# Shaping a minibinder against ribosomal protein bS6

The target was small ribosomal subunit protein bS6 from an Anaerolineae bacterium, possibly a single domain of it.

Target sequence: MNEYELVFIIQPNADEARQAAVKERVAAYIAANGGEVTNMRDWGMRRLAYPIRKMSSGFYVITRFRLAPNAVAGLQRELRLNEDVLRGLIVRSDEVAAPAQ

Starting binder, 70 residues: SKADEEAKEILASLHDLLETAIKVIPPKKKKVFKKMRDMAKEALDGGKGYIETVKSIFKIMKKNNIYFIQ

Modelled complex:
Amino acid sequence: MNEYELVFIIQPNADEARQAAVKERVAAYIAANGGEVTNMRDWGMRRLAYPIRKMSSGFYVITRFRLAPNAVAGLQRELRLNEDVLRGLIVRSDEVAAPAQ
Amino acid sequence: SKADEEAKEILASLHDLLETAIKVIPPKKKKVFKKMRDMAKEALDGGKGYIETVKSIFKIMKKNNIYFIQ
Repeated sequence: MNEYELVFIIQPNADEARQAAVKERVAAYIAANGGEVTNMRDWGMRRLAYPIRKMSSGFYVITRFRLAPNAVAGLQRELRLNEDVLRGLIVRSDEVAAPAQ
Repeated sequence: SKADEEAKEILASLHDLLETAIKVIPPKKKKVFKKMRDMAKEALDGGKGYIETVKSIFKIMKKNNIYFIQ
């Protein structure tokens, strides 16, 4: 299991129920693949410095989680296929801690 | 061109995502993320070098295990 941060942007026209649905799908994918969401935070509606798909704002969610490296591509796919997700970035947030020696 | 417009949109996405990620990643990773964010900003503000800049950023991201979602 590695530790990751996911930053994702939900399109601005999604209401609270659709926002919750996206967050629930992310958490469900991680849990179903033996991972654990350790923190999920709404950063809220924010203005984009540069437009994405002609939208000038988006709803930011920051998620810290643990997941096996081989399951990360599936999370990418889940978010890419979701119509309410504009963009996202998954970052490994732990060191490569294995070589403690 | 179509390739230029696609690259420009990728840089826009990367700039905003990297700006946000910088605030939540471990301190020792911030320098490389700031470099990528600044590369995207420079190309977007300069209105040129989009494709070259995307390629350079993706190379850095691959080296650092960073996954971009569209």

Every structure and binding outcome described here was computed, not measured.

The binder's first helix lay across the target's sheet, with binder Leu17, Thr20 and Val24 facing it, and reached the target loop carrying Tyr50. Near the binder's C-terminus, a short strand containing Tyr67 and Ile69 paired with the backbone of target Ile90 and Gly88. All mutations below were in the binder.

## K28V

Lys28, in a loop, formed a salt bridge with target Glu95. Introduced into the starting design, K28V produced no net change in predicted binding. Valine hardly reached Glu95, suggesting that this ion pair contributed little. The mutation was not kept.

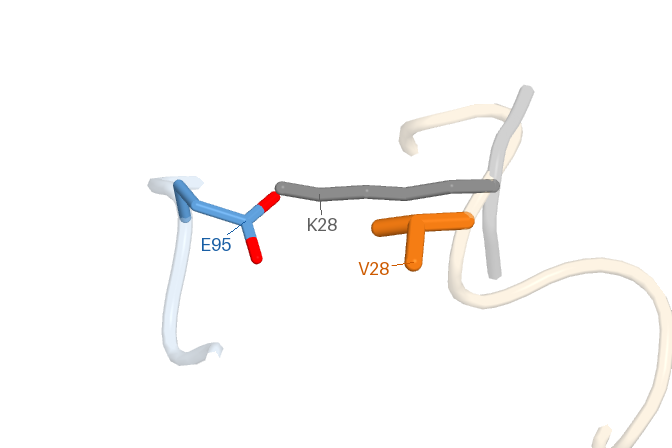
K28V beside target Glu95, with the old side chain gray, the new one orange and the target blue. Only one of the repeated predictions is pictured each time, with dashes for its possible hydrogen bonds; only those that persist from model to model count as bonds in the text.

## E9D and D45E

Glu9, in the first helix, formed a salt bridge with target Arg87, and Asp45, in the second, hydrogen-bonded to target Tyr50. With E9D and D45E, predicted binding went up, and both were carried forward.

The shorter Asp9 lay against target Arg53 and hydrogen-bonded to its backbone. The longer Glu45 kept the bond to Tyr50 and added packing. Either change in reach could have helped.

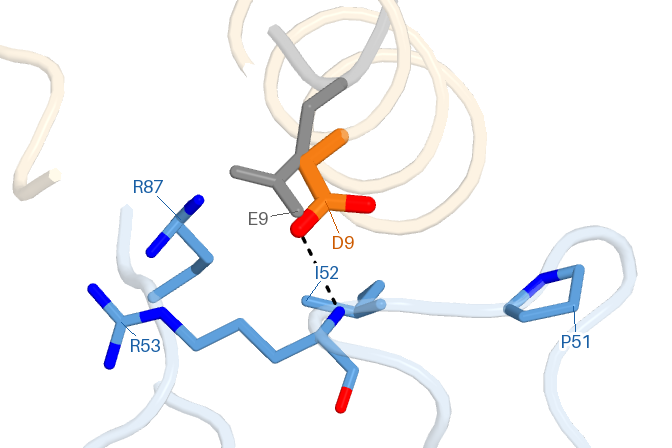
E9D with target Pro51, Ile52, Arg53 and Arg87.

## F33L and F68A

Phe33, in the second helix, rested on target Val91, and Phe68, in the strand, on target Arg87 and Leu89. Relative to the best design so far, F33L with F68A weakened the modelled interaction and was dropped.

Leu33 only grazed Val91, and Ala68 retained just a backbone hydrogen bond to target Gln76. Removing two rings probably left too little surface buried.

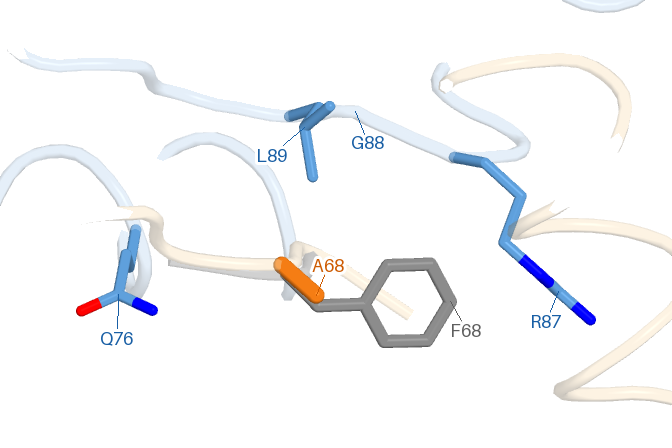
F68A with target Gln76, Arg87, Gly88 and Leu89.

## S13E

Ser13, in the first helix, hydrogen-bonded to target Arg87. S13E produced a large loss in predicted binding and was discarded.

Glu13 made a salt bridge with Arg87 and touched target Ile52, but binder Asp9 lost its bond to the target's Arg53 backbone. A longer, charged side chain may have crowded this spot despite the attractive charge pairing.

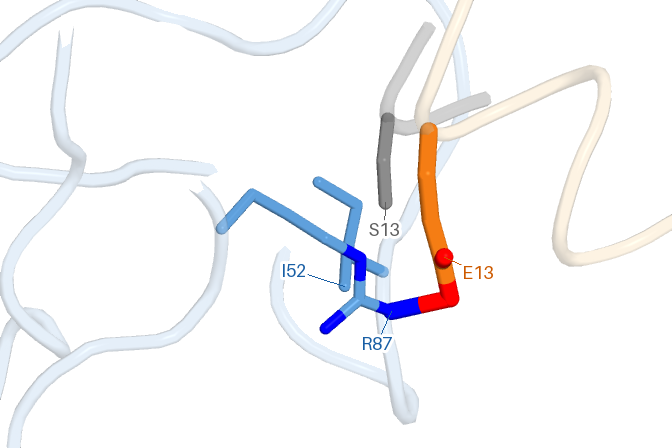
S13E with target Ile52 and Arg87.

## K41R

Lys41, in the second helix, barely reached target Tyr50. With K41R, computed binding stayed level. Arginine kept the charge and was just as peripheral, so it probably had little to add and was not adopted.

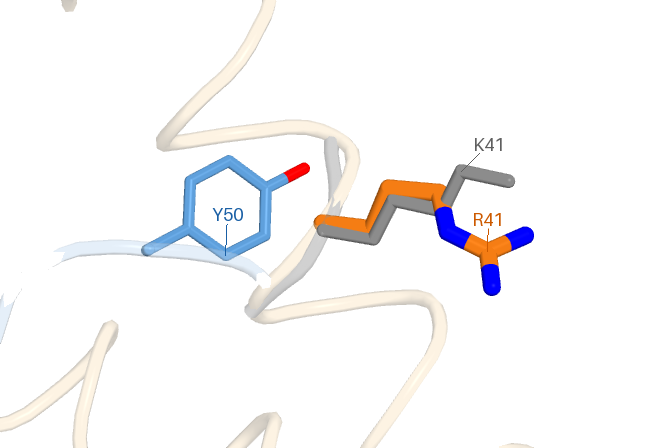
K41R near target Tyr50.

## F33Y and I69V

Phe33 touched target Val91, while Ile69 nestled among target Gln76, Leu79, Arg80, Gly88, Leu89 and Ile90. F33Y with I69V made the predicted interaction neither stronger nor weaker, and neither was kept.

Tyr33 still covered Val91. Val69 lost Leu89 and Ile90 but preserved the other contacts and the strand pairing, which apparently sufficed.

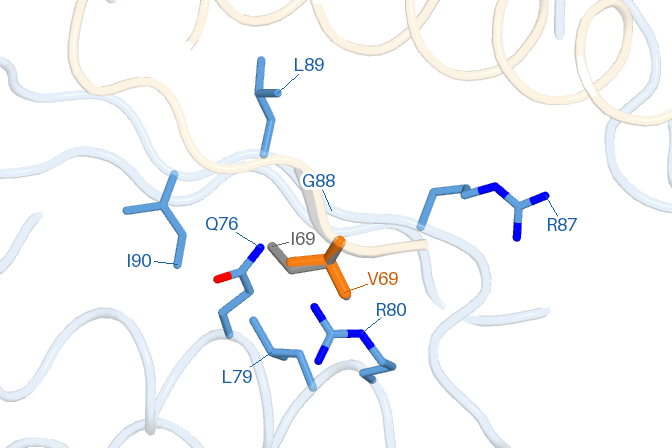
I69V with target Gln76, Leu79, Arg80 and Arg87 through Ile90.

## I25H and F68Y

Ile25, in the loop after the first helix, touched target Val91, and Phe68 lay on target Arg87 and Leu89. Together, I25H and F68Y produced a loss in predicted binding and were rejected.

His25 gained a hydrogen bond to target Glu5, and Tyr68 one to Arg87. The contacts do not readily explain the loss, although burying polar groups can cost more than their new bonds repay.

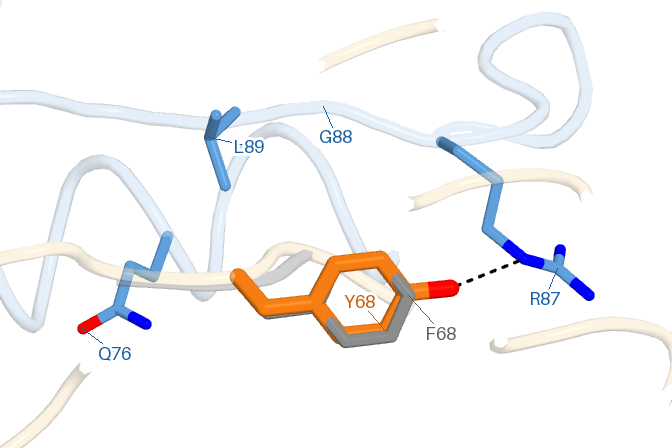
F68Y with target Gln76, Arg87, Gly88 and Leu89.

## V24L and I25F

Val24, ending the first helix, contacted target Glu5, Trp43 and Ile62, while Ile25 touched target Val91. With V24L and I25F, computed binding rose, and both were carried forward.

Leu24 stayed on Trp43 and Ile62, and Phe25 spread over target Glu5, Leu6, Val7 and Val91. Binder Lys29 and Asn64 also reached the target's tail. Larger hydrophobic side chains probably covered the sheet better, though their separate contributions were unresolved.

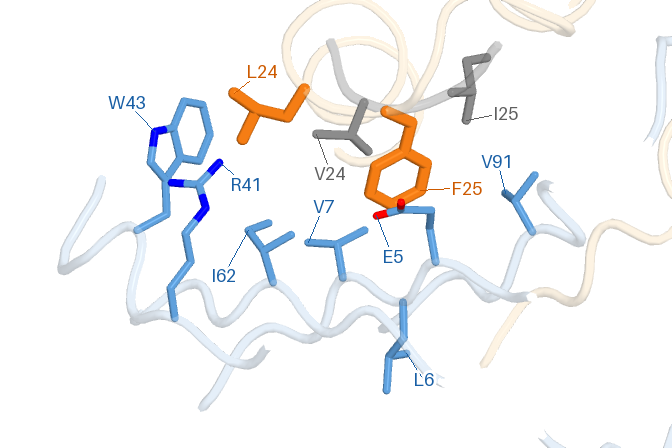
V24L and I25F with target Glu5, Leu6, Val7, Arg41, Trp43, Ile62 and Val91.

## D9E and Y67L

In the updated design, Asp9 formed a salt bridge with target Arg87, and the strand's Tyr67 lay against target Val72, Gln76 and Ile90. D9E with Y67L made the modelled interaction weaker, so neither was retained.

Glu9 kept the salt bridge and bonded to the target's Arg53 backbone. Leu67 preserved the strand pairing but packed only on Gln76. The contacts did not establish which mutation was responsible.

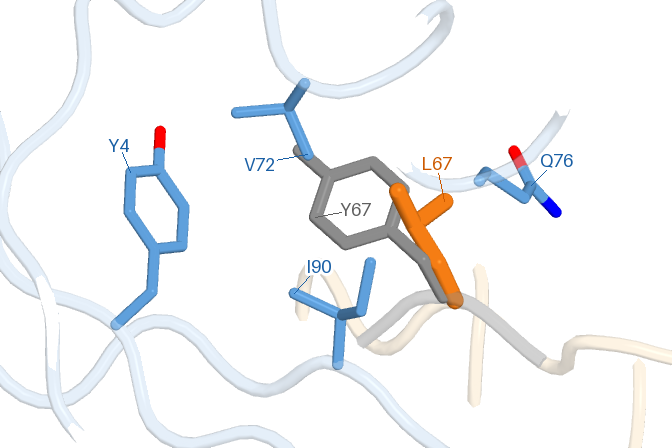
Y67L with target Tyr4, Val72, Gln76 and Ile90.

## D16N

Asp16, midway along the first helix, touched target Ala49 and hydrogen-bonded to its backbone. D16N produced a gain in predicted binding and joined the best design so far.

Asn16 bonded to the backbones of target Ala49 and Tyr50 and packed against target Leu48 and Ile52. A neutral amide can both donate and accept hydrogen bonds and is cheaper to bury than a carboxylate, which probably suited this loop.

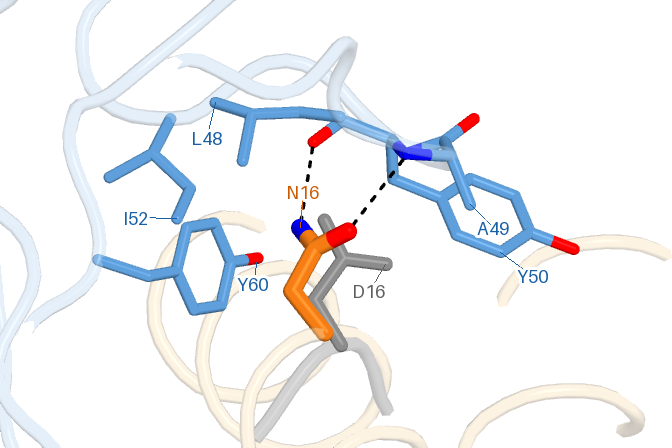
D16N with target Leu48, Ala49, Tyr50, Ile52 and Tyr60.

## S13T and L17K

Ser13 sat against target Ile52 and Arg87. One helical turn away, Leu17 rested on target Val7, Ile9, Arg87, Gly88 and Leu89. With S13T and L17K, predicted binding fell sharply, and the pair was discarded.

The binder could not be placed reliably, so new contacts could not be read. A charge facing this largely hydrophobic patch was a plausible cause.

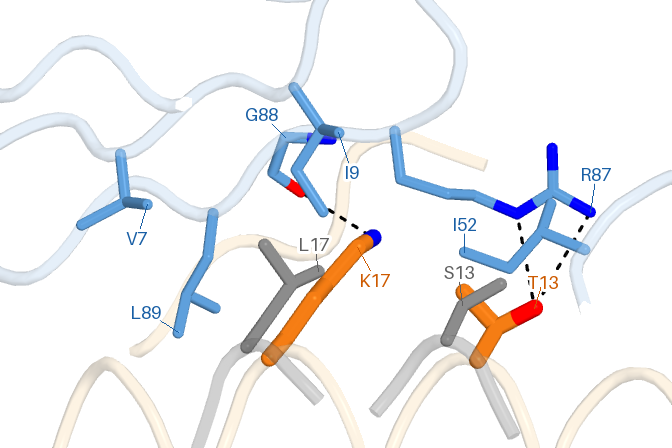
L17K and S13T with target Val7, Ile9, Ile52, Arg87, Gly88 and Leu89.

## L17K

This variant changed only Leu17, on that same patch around target Val7, Ile9 and Leu89. Relative to the best design so far, L17K made the predicted interaction far weaker and was rejected.

Lys17 found no stable contact, the binder shifted, and its Asp9 and Ala12 lost their target contacts. Lysine alone was thus sufficient for a large loss, probably because its charge resisted burial.

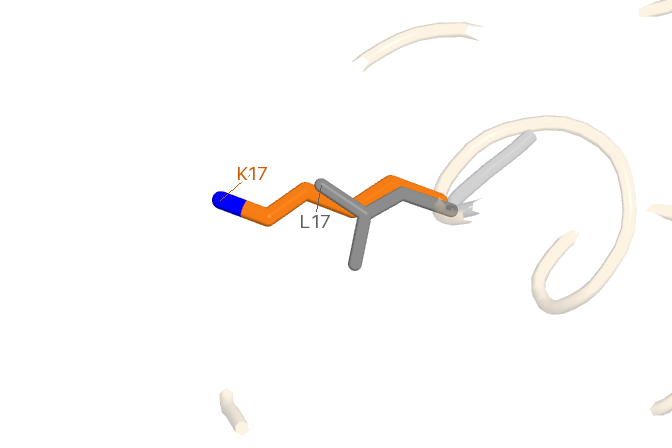
L17K with the old binder laid onto the new pose and no target residue close enough to draw.

## D9F and L44I

Asp9 engaged target Arg87 and the Arg53 backbone, while Leu44, in the second helix, touched target Tyr50. Introducing D9F and L44I lowered computed binding, and both were dropped.

Ile44 still touched Tyr50, but Phe9 made no lasting contact, and binder Glu45 lost its bond to Tyr50. Losing the acid's polar interactions was a likely, though not isolated, cause.

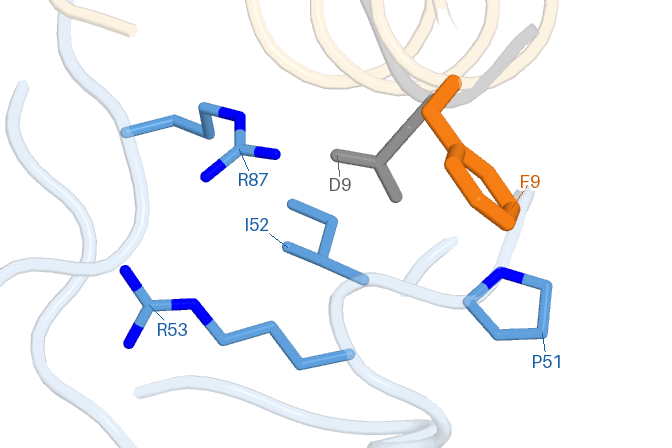
D9F with target Pro51, Ile52, Arg53 and Arg87.

## H15F and F33L

His15, in the first helix, leaned on target Tyr50, and Phe33 on target Val91. With H15F and F33L, predicted binding held steady, and neither was adopted.

Phe15 added contact with target Ala49, while Leu33 largely withdrew from Val91. The effects may have cancelled, or both may have been small.

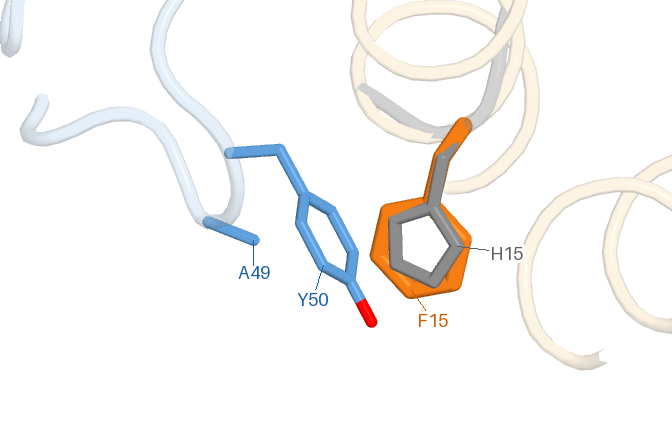
H15F with target Ala49 and Tyr50.

## Y67E and Q70S

Tyr67 packed against target Val72, Gln76 and Ile90, and the terminal Gln70 made a backbone hydrogen bond to target Arg87. Y67E with Q70S left the modelled interaction about as strong as before and was not kept.

Glu67 retained Gln76 and the backbone pairing with Ile90, while Ser70 made only glancing contacts. The Tyr67 ring therefore seemed dispensable, hinting that D9E had contributed to the earlier loss with Y67L.

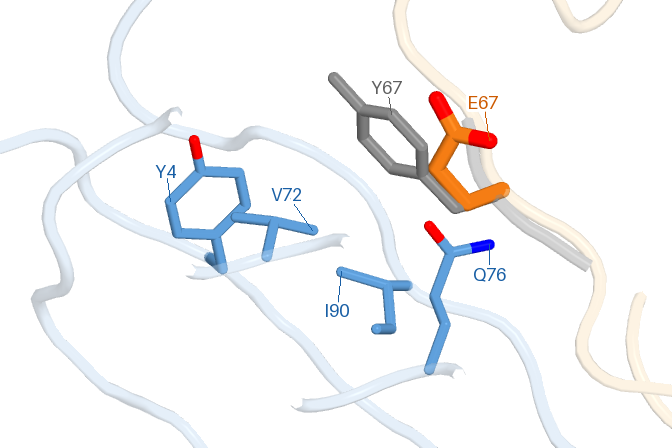
Y67E with target Tyr4, Val72, Gln76 and Ile90.

## F25L and F68A

Phe25 covered target Glu5, Leu6, Val7 and Val91, and Phe68 covered target Arg87 and Leu89. F25L with F68A produced a large loss in predicted binding and was discarded.

Leu25 no longer reached Leu6, and Ala68 lost its side-chain packing. Thinning two separate parts of the interface probably loosened the whole fit.

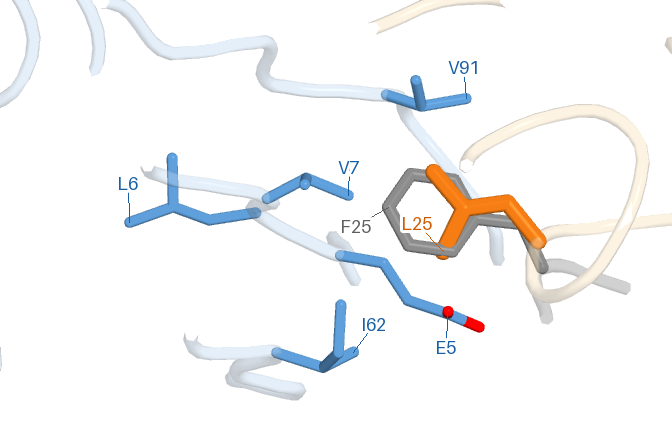
F25L with target Glu5, Leu6, Val7, Ile62 and Val91.

## T20V and I69V

Thr20, in the first helix, touched target Val7, Trp43 and Tyr60, while Ile69 sat between the target's helix and Ile90. With T20V and I69V, computed binding did not move appreciably, and neither was retained.

Val20, similar in shape to threonine, kept the same partners, suggesting that the hydroxyl mattered little. Val69 again gave up Ile90 but kept the strand pairing.

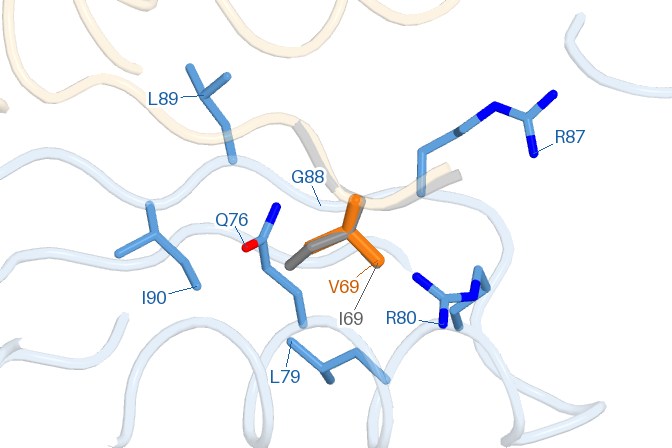
I69V with target Gln76, Leu79, Arg80 and Arg87 through Ile90.

## F68H

Phe68 lay on target Arg87 and Leu89. Relative to the best design so far, F68H made the predicted interaction neither stronger nor weaker and was not adopted.

His68 kept only the backbone bond to target Gln76, much as alanine had. Lost packing here could therefore not by itself explain the F68A variants, where the partner mutations or the absence of any ring may have mattered.

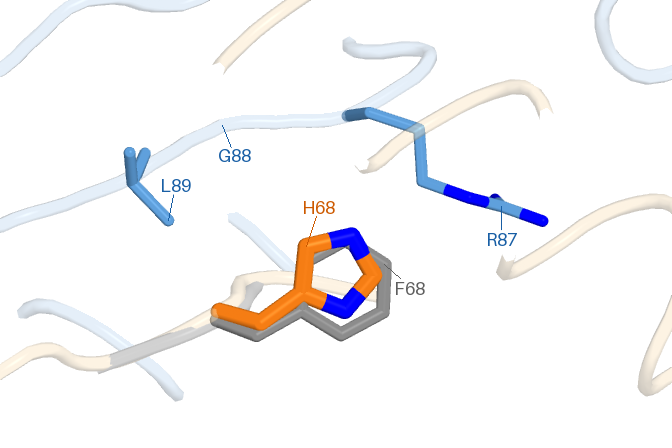
F68H with target Arg87, Gly88 and Leu89.

## The resulting design

The best design overall carried E9D, D16N, V24L, I25F and D45E. It was predicted to bind far better than the start, with a confidently modelled interface.

Final sequence: SKADEEAKDILASLHNLLETAIKLFPPKKKKVFKKMRDMAKEALEGGKGYIETVKSIFKIMKKNNIYFIQ

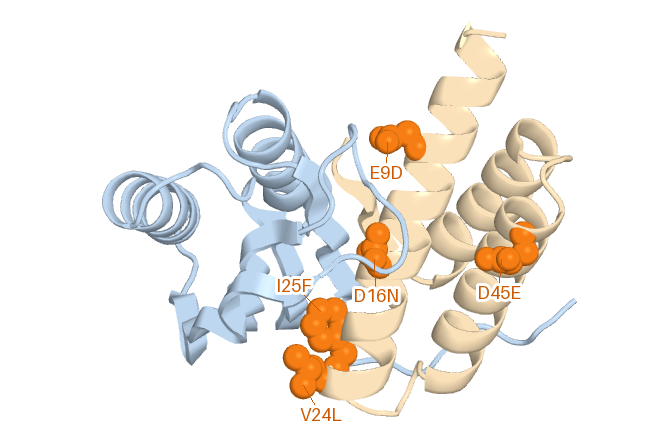
The final complex, with the target pale blue, the binder pale orange and the side chains that differ from the start as orange spheres.

## What this target wants from a binder

The predictions favored hydrophobic cover for the target's sheet: binder Leu17 on target Val7, Ile9 and Leu89, with the Leu24 and Phe25 pair extending toward target Trp43, Ile62 and Val91. Along the target's Ala49 to Arg53 loop and nearby Arg87, they favored compact polar side chains, namely binder Asn16, Ser13 and Asp9, the last tested together with Glu45 on target Tyr50.

The binder's terminal strand kept its backbone pairing with target Gly88 and Ile90 while tolerating Glu67, His68 or Val69. Binder positions 28 and 41 also appeared permissive. The predictions argued most strongly against lysine at 17, glutamate at 13, and shrinking Phe25 and Phe68 together, and extra hydrogen bonds or salt bridges did not reliably improve modelled binding.